A leucine sits on a helix in the middle of our site, with a glutamate about one turn before it and an asparagine two turns after. It belongs to the target, the competence protein ComEA from Marinobacter, and the binder facing it is a nanobody.

Here is the target sequence: MKKTRQFFTSLALILSLFPVTAQVWAEEPAQQEASVVNINTATAAELAVLDGIGESKALAIVADRNANGPFESEDDLTRVRGIGDATVESNRNRITTR

And here is the starting nanobody: QVQLQESGGGLVQAGGSLRLSCTTSGRTSDLDVLSWFRQAPGEEREFVGSILVSSGVTDYADSVKGRFTISRDNAKNTFYLQMNSLKTEDTAVYYCAAALPPRLLLGGGSAYWGQGTQVTVSS

Predicted complex (target, then binder):
Amino acid sequence: MKKTRQFFTSLALILSLFPVTAQVWAEEPAQQEASVVNINTATAAELAVLDGIGESKALAIVADRNANGPFESEDDLTRVRGIGDATVESNRNRITTR
Amino acid sequence: QVQLQESGGGLVQAGGSLRLSCTTSGRTSDLDVLSWFRQAPGEEREFVGSILVSSGVTDYADSVKGRFTISRDNAKNTFYLQMNSLKTEDTAVYYCAAALPPRLLLGGGSAYWGQGTQVTVSS
């Protein structure tokens, strides 16, 4: 009789080791790491994390910004060689000029 | 402050080669991108190529791809533009420019520029 209660208590401890709910809650902070990249102040390395922008296009962005001054809008990024409207749209929510 | 000094310009015949140097001094530990530009008389300044300081990845204008190569020597704080198969159209004043992370406040988004070196390609 006393052993059966202790076995049920042991089963409850096993159920308390279900980390599924804790893993779900831990995964929510990953959405807080979504950072907006300022295309006027970001380094080439920071720009290279954008979709469709590798190190070569990141270099082109920084070089253009240096030669022609800051971008006046996110759409102004298309003035950079190799960057078209599709690349801007794929990053629309991840870039800013301010 | 970062100062840039170009050197190695001169007169060369078409088909020849020339190597430009850009020596950087001052606060060079935070350099992000080094770029080469050129300007012919009466024309706007033209991008030539750039190098990412952290990785050494390069990018070039289409007009110079396959002929020009950027490299660097971190021990000397010097970057190079090797120019091969030169054409008369390559005649210009060549400038190097350096970008720092803009959060280092030196005029927000500003580049530092050298004074330029003349390259003249004769036929």

Every structure and every effect on binding here is a computed prediction, presumably a fair guess, and none is measured. Numbering runs sequentially along each chain, with no antibody scheme.

That leucine is target L59, and binder V33, L52 and D59 lie against it. Binder D59 also forms a salt bridge with target R81, while the CDR3 loop reaches target T41, T43, E46 and N66. We compare each mutant with the reference, the best design so far, beginning with this one.

First we change S to K at position 50, in CDR2. The mutant ranks far lower. Serine only grazes target L59, and with lysine there is no reliable placement of the binder. A long, charged side chain probably finds neither room nor a partner beside that leucine.

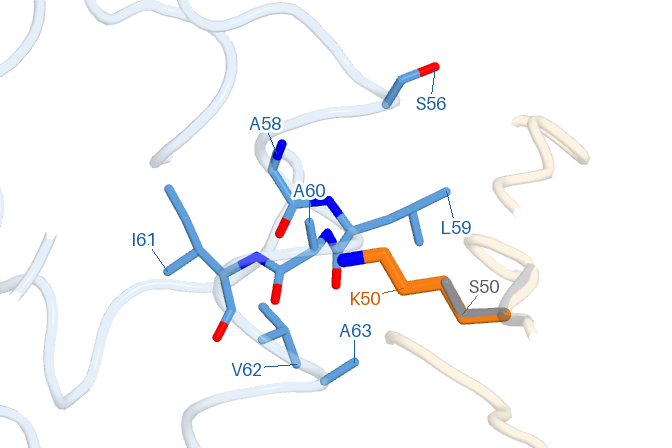
S to K at position 50, overlaid on the reference pose near target S56, L59 and A63, with the old side chain gray, the new one orange and target residues blue. Only one of the repeated predictions is pictured each time, with dashes for its possible hydrogen bonds; a bond that most other predictions lack is treated as absent in the text.

Changing V to F at position 33, in CDR1, is expected to reduce affinity. Valine nestles against target L59 and V62, whereas phenylalanine leaves the pose uncertain. Both are hydrophobic, so the likely problem is size or shape.

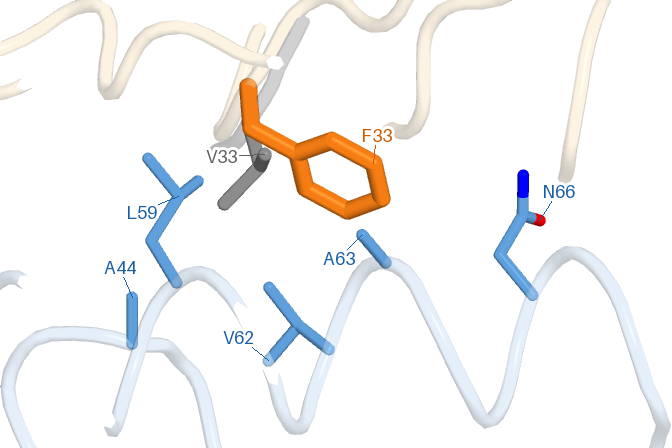
V to F at position 33, with target L59, V62 and A63.

Back in CDR2, S to W at position 50 comes out far behind in the prediction. Serine's light touch on target L59 gives way to a complex with no dependable arrangement. Tryptophan is uncharged, which suggests that bulk alone can cause trouble here.

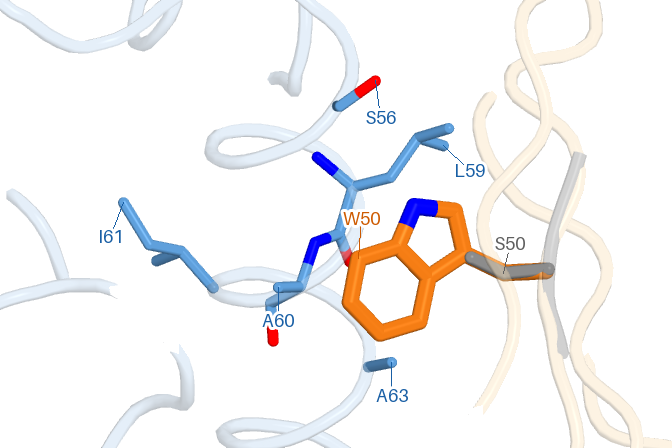
S to W at position 50, overlaid on the reference pose near target L59, A60 and A63.

Now take D to E at position 32, in CDR1. This mutant ranks higher and becomes the reference. Like aspartate, glutamate rests against target T43 and hydrogen bonds to the backbone of target A44; elsewhere, binder F47 gains contact with target R81. The extra methylene may let the acid make the same bond more comfortably.

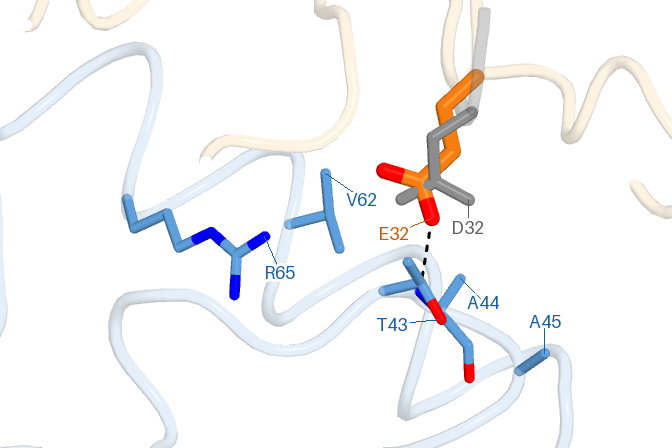
D to E at position 32, with target T43 and A44.

The next mutant combines L to F at position 52, V to Y at position 57 and R to S at position 103. It is predicted to bind far worse. In the reference, binder L52 meets target L59, binder V57 meets target E55, and binder R103 pairs with target E46. The mutant has no trustworthy pose. Two new rings might crowd the helix, but we cannot separate that from removing the salt bridge.

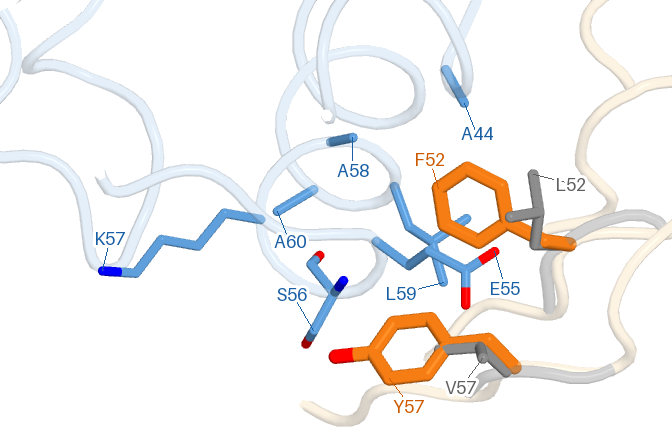
L to F at position 52 and V to Y at position 57, overlaid on the reference pose near target E55, S56 and L59.

With S to F at position 50, the design ranks far lower. Serine now sits against target L59, and phenylalanine leaves the docking unresolved. A ring often suits a leucine, but apparently there is too little space for one here.

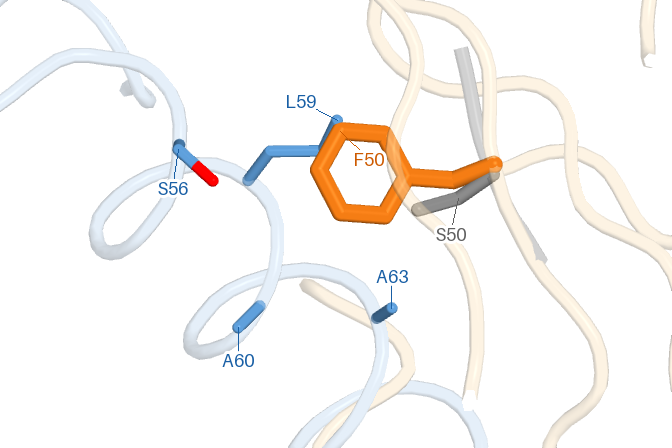
S to F at position 50, overlaid on the reference pose near target L59 and A63.

Changing D to G at binder position 59 is predicted to destabilize the complex greatly. The aspartate touches target L59 and pairs its charge with target R81. Glycine has no side chain for either job, which plausibly explains why no convincing pose emerges.

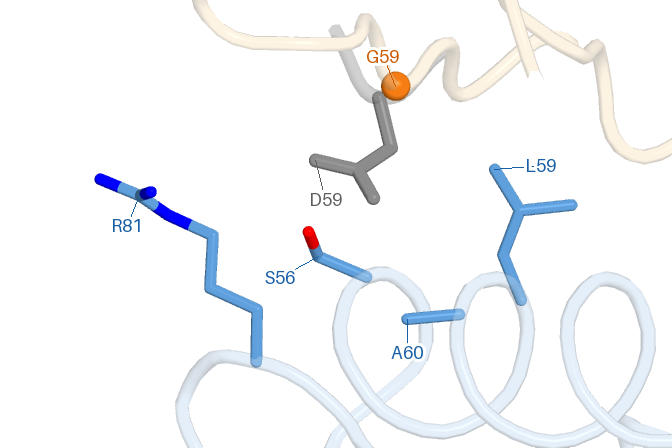
D to G at binder position 59, with target L59 and R81.

Over in CDR3, S to Y at position 110 comes out behind in the prediction. Serine has no consistent target contact, while tyrosine leans on target N66. So an added contact need not be an improvement, and the contacts alone do not explain this loss.

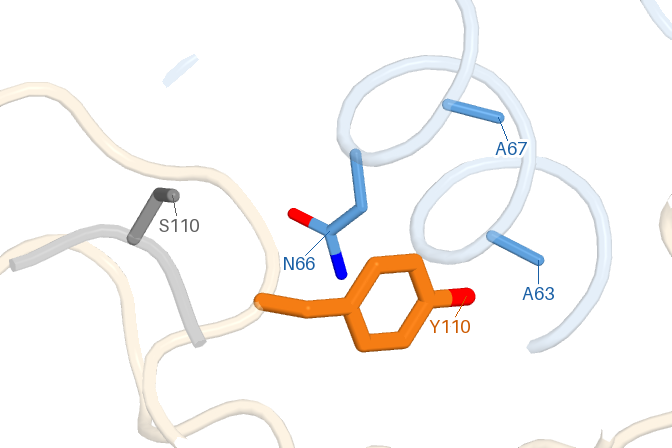
S to Y at position 110, near target N66 and A67, with the old binder overlaid on the new pose.

What about S to D at position 50? It is expected to reduce affinity sharply. Where serine lies against target L59, aspartate yields no settled pose. It is only modestly larger, so I suspect the cost of burying a charge against leucine.

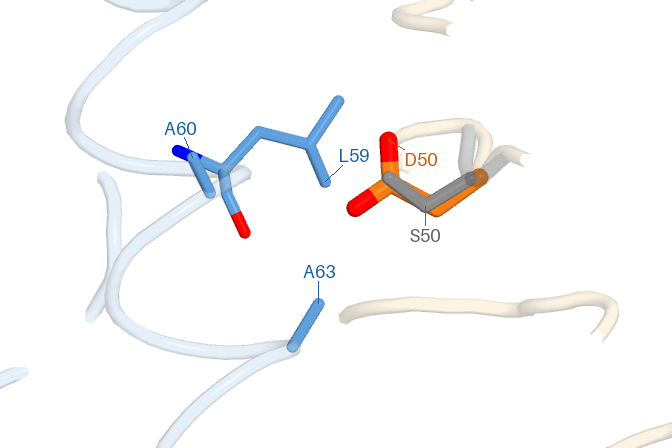
S to D at position 50, overlaid on the reference pose near target L59, A60 and A63.

Now we combine L to I at position 31, S to A at position 50 and R to S at position 103. The mutant ranks about level, and we keep the reference. Position 31 has no lasting target contact either way, and alanine preserves the contact with target L59. The salt bridge to target E46 disappears, while binder E32 gains packing against target A44. Alanine seems tolerated and the bridge dispensable, although the changes could offset one another.

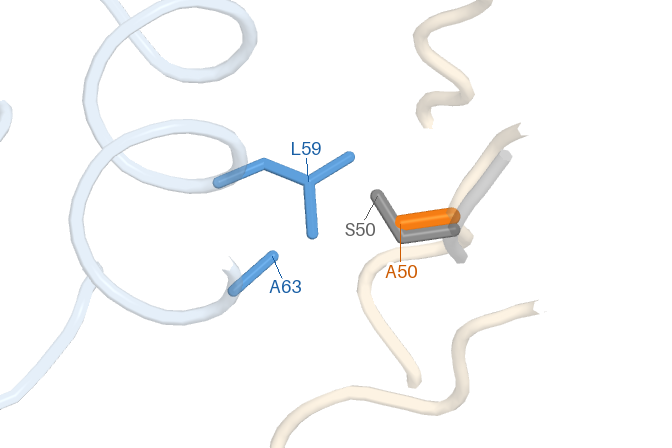
S to A at position 50, with target L59 and A63.

A mutant with V to P at position 57 is predicted to bind far worse. Valine lies along target E55; with proline, the binder's placement is doubtful. Proline restricts the backbone and lacks an amide hydrogen, so it may distort CDR2.

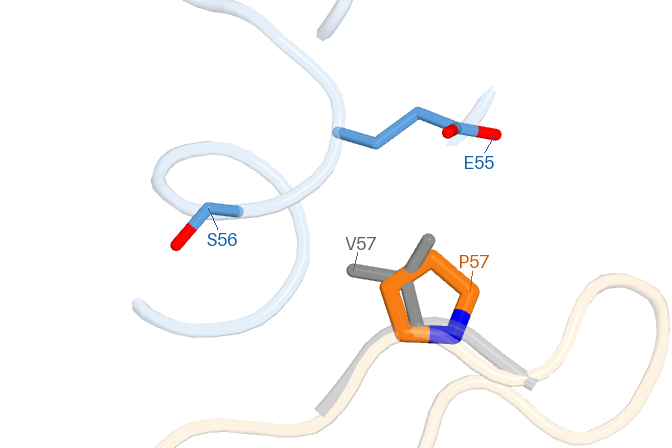
V to P at position 57, with target E55 and S56.

Next, S to H at position 110 ranks lower. Histidine just brushes target N66, where serine makes no regular contact. Taken with tyrosine, this hints that rings suit the position poorly, though the contacts do not say why.

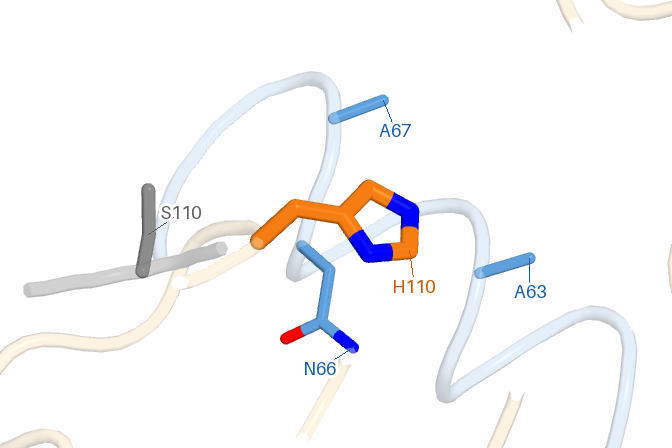
S to H at position 110, near target N66 and A67, with the old binder overlaid on the new pose.

Staying in CDR3, we change P to S at position 102, S to P at position 110 and A to S at position 111. This comes out far behind in the prediction. In the reference, binder P102 rests on target T41 and R65, and binder A111 on target N66. The mutant cannot be placed with confidence. Removing one proline and adding another may reshape the loop, but no single change can take the blame.

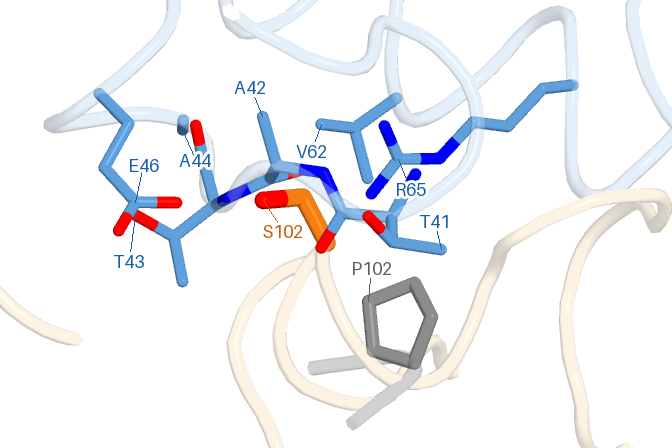
P to S at position 102, overlaid on the reference pose near target T41 and R65.

Changing V to N at position 57 is predicted to destabilize the complex. Asparagine keeps valine's contact with target E55 and even adds a hydrogen bond to it. Perhaps that bond does not repay the loss of water around the amide, or branched valine supports the local backbone better.

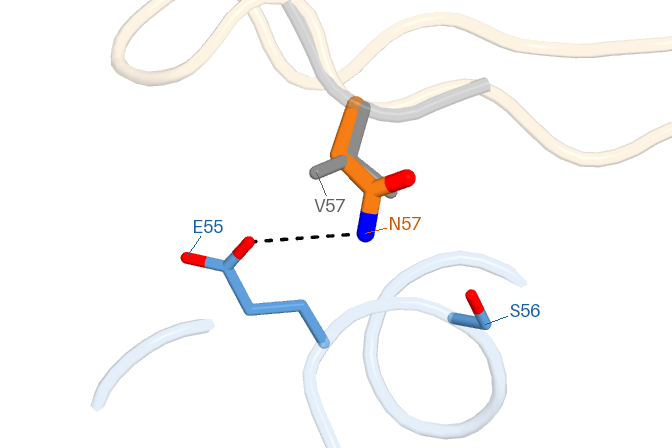
V to N at position 57, with target E55 and S56.

Then comes A to G at position 111, which is expected to enhance affinity and gives us a new reference. Alanine presses on target N66, whereas glycine hardly reaches it, and binder E32 gains packing against target A44. A backbone with more conformations available may let the loop settle better.

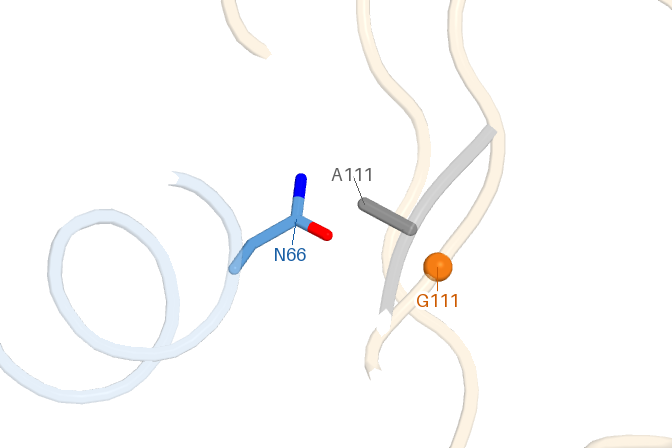
A to G at position 111, with target N66.

Next door, Y to S at position 112 leaves predicted binding essentially unchanged, so tyrosine stays. Its faint contact with target N66 disappears. Binder L52 gains contact with target A44, and the backbone of binder A98 hydrogen bonds to target N66. Meanwhile binder E32 and V57 lose packing against target A44 and S56, respectively. These shifts may simply cancel.

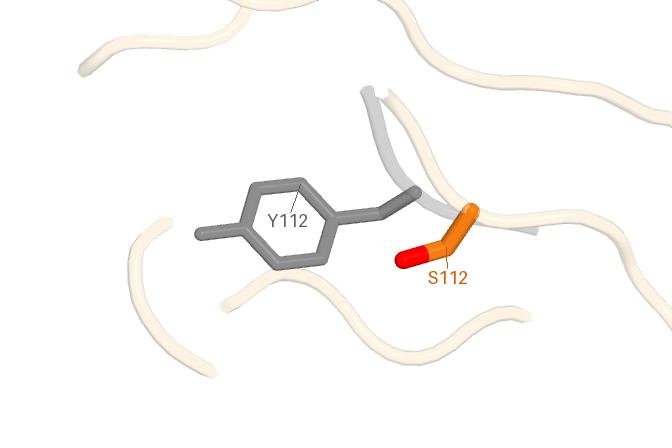
Y to S at position 112, with no target residue near enough to be drawn.

Consider I to F at position 51, S to R at position 110 and G to N at position 111. Together they come out ahead in the prediction, and all three enter the reference. Position 51 skims target L59 before and after. Arginine gives up the hydrogen bond that binder S110 makes to target N66 in the outgoing reference, but binder N111 lies against that residue and bonds to it backbone to backbone.

Elsewhere, binder L52 and R103 gain packing on target A44 and T41, respectively, while binder E32 and P101 lose theirs on target A44 and T43. Asparagine, like glycine, accepts unusual backbone angles, which might help, but no mutant isolates its contribution.

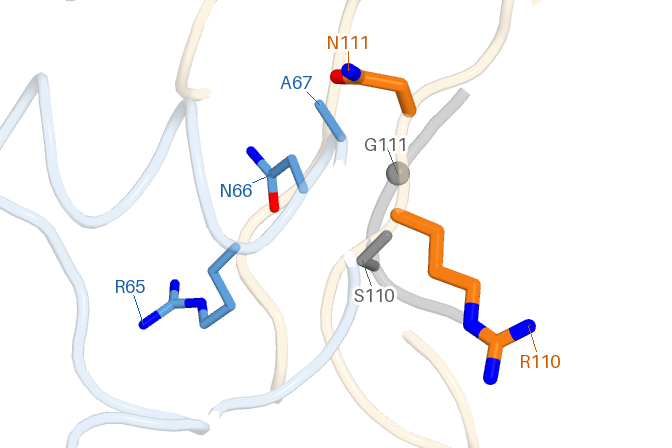
G to N at position 111 and S to R at position 110, with target R65, N66 and A67.

On this background we repeat D to G at binder position 59. It ranks far lower again. Without the aspartate that touches target L59 and bridges to target R81, the pose is unreliable, so the intervening changes apparently cannot compensate.

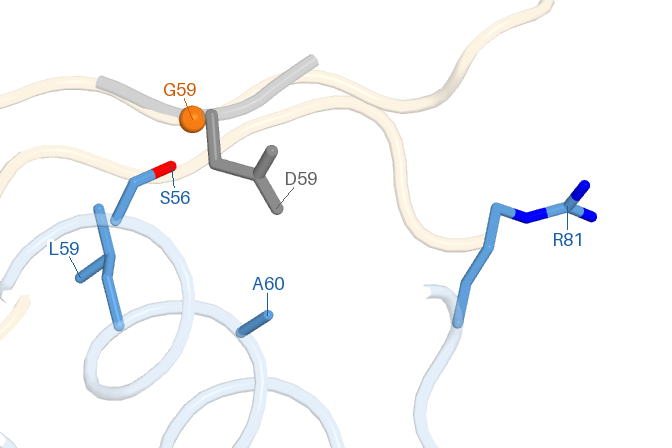
D to G at binder position 59, with target S56, L59 and R81.

The best design therefore carries D to E at position 32, I to F at position 51, S to R at position 110 and A to N at position 111, by way of glycine. It ranks far higher than the start, and its interface is predicted with confidence.

Here is its sequence: QVQLQESGGGLVQAGGSLRLSCTTSGRTSDLEVLSWFRQAPGEEREFVGSFLVSSGVTDYADSVKGRFTISRDNAKNTFYLQMNSLKTEDTAVYYCAAALPPRLLLGGGRNYWGQGTQVTVSS

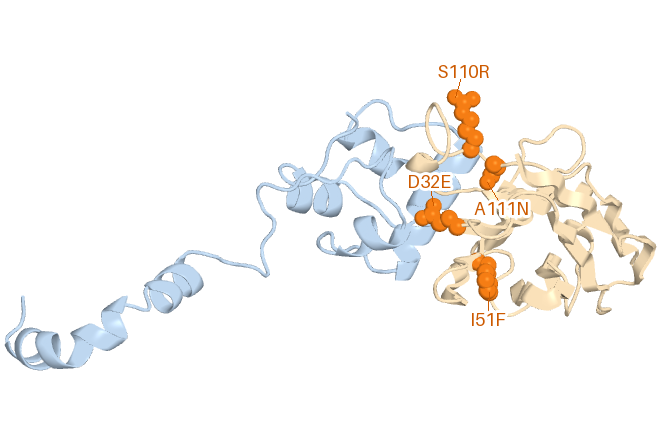
The whole final complex, with the target pale blue, the binder pale orange and side chains that differ from the start as orange spheres.

So what does this target want? Around target L59, the predictions favor moderate hydrophobic side chains, binder V33 and L52, and a small, uncharged residue at position 50, serine or probably alanine. They favor binder D59 opposite target R81, binder E32 at the backbone of target A44, and binder V57 beside target E55. Near target N66, they prefer glycine to alanine at position 111, and asparagine does better still when accompanied by binder F51 and R110. The salt bridge to target E46 looks negotiable.

On the binder, the predictions argue against bulk or charge at position 50, rings at positions 33 and 110, proline or asparagine at position 57, and stripping the acidic side chain from position 59.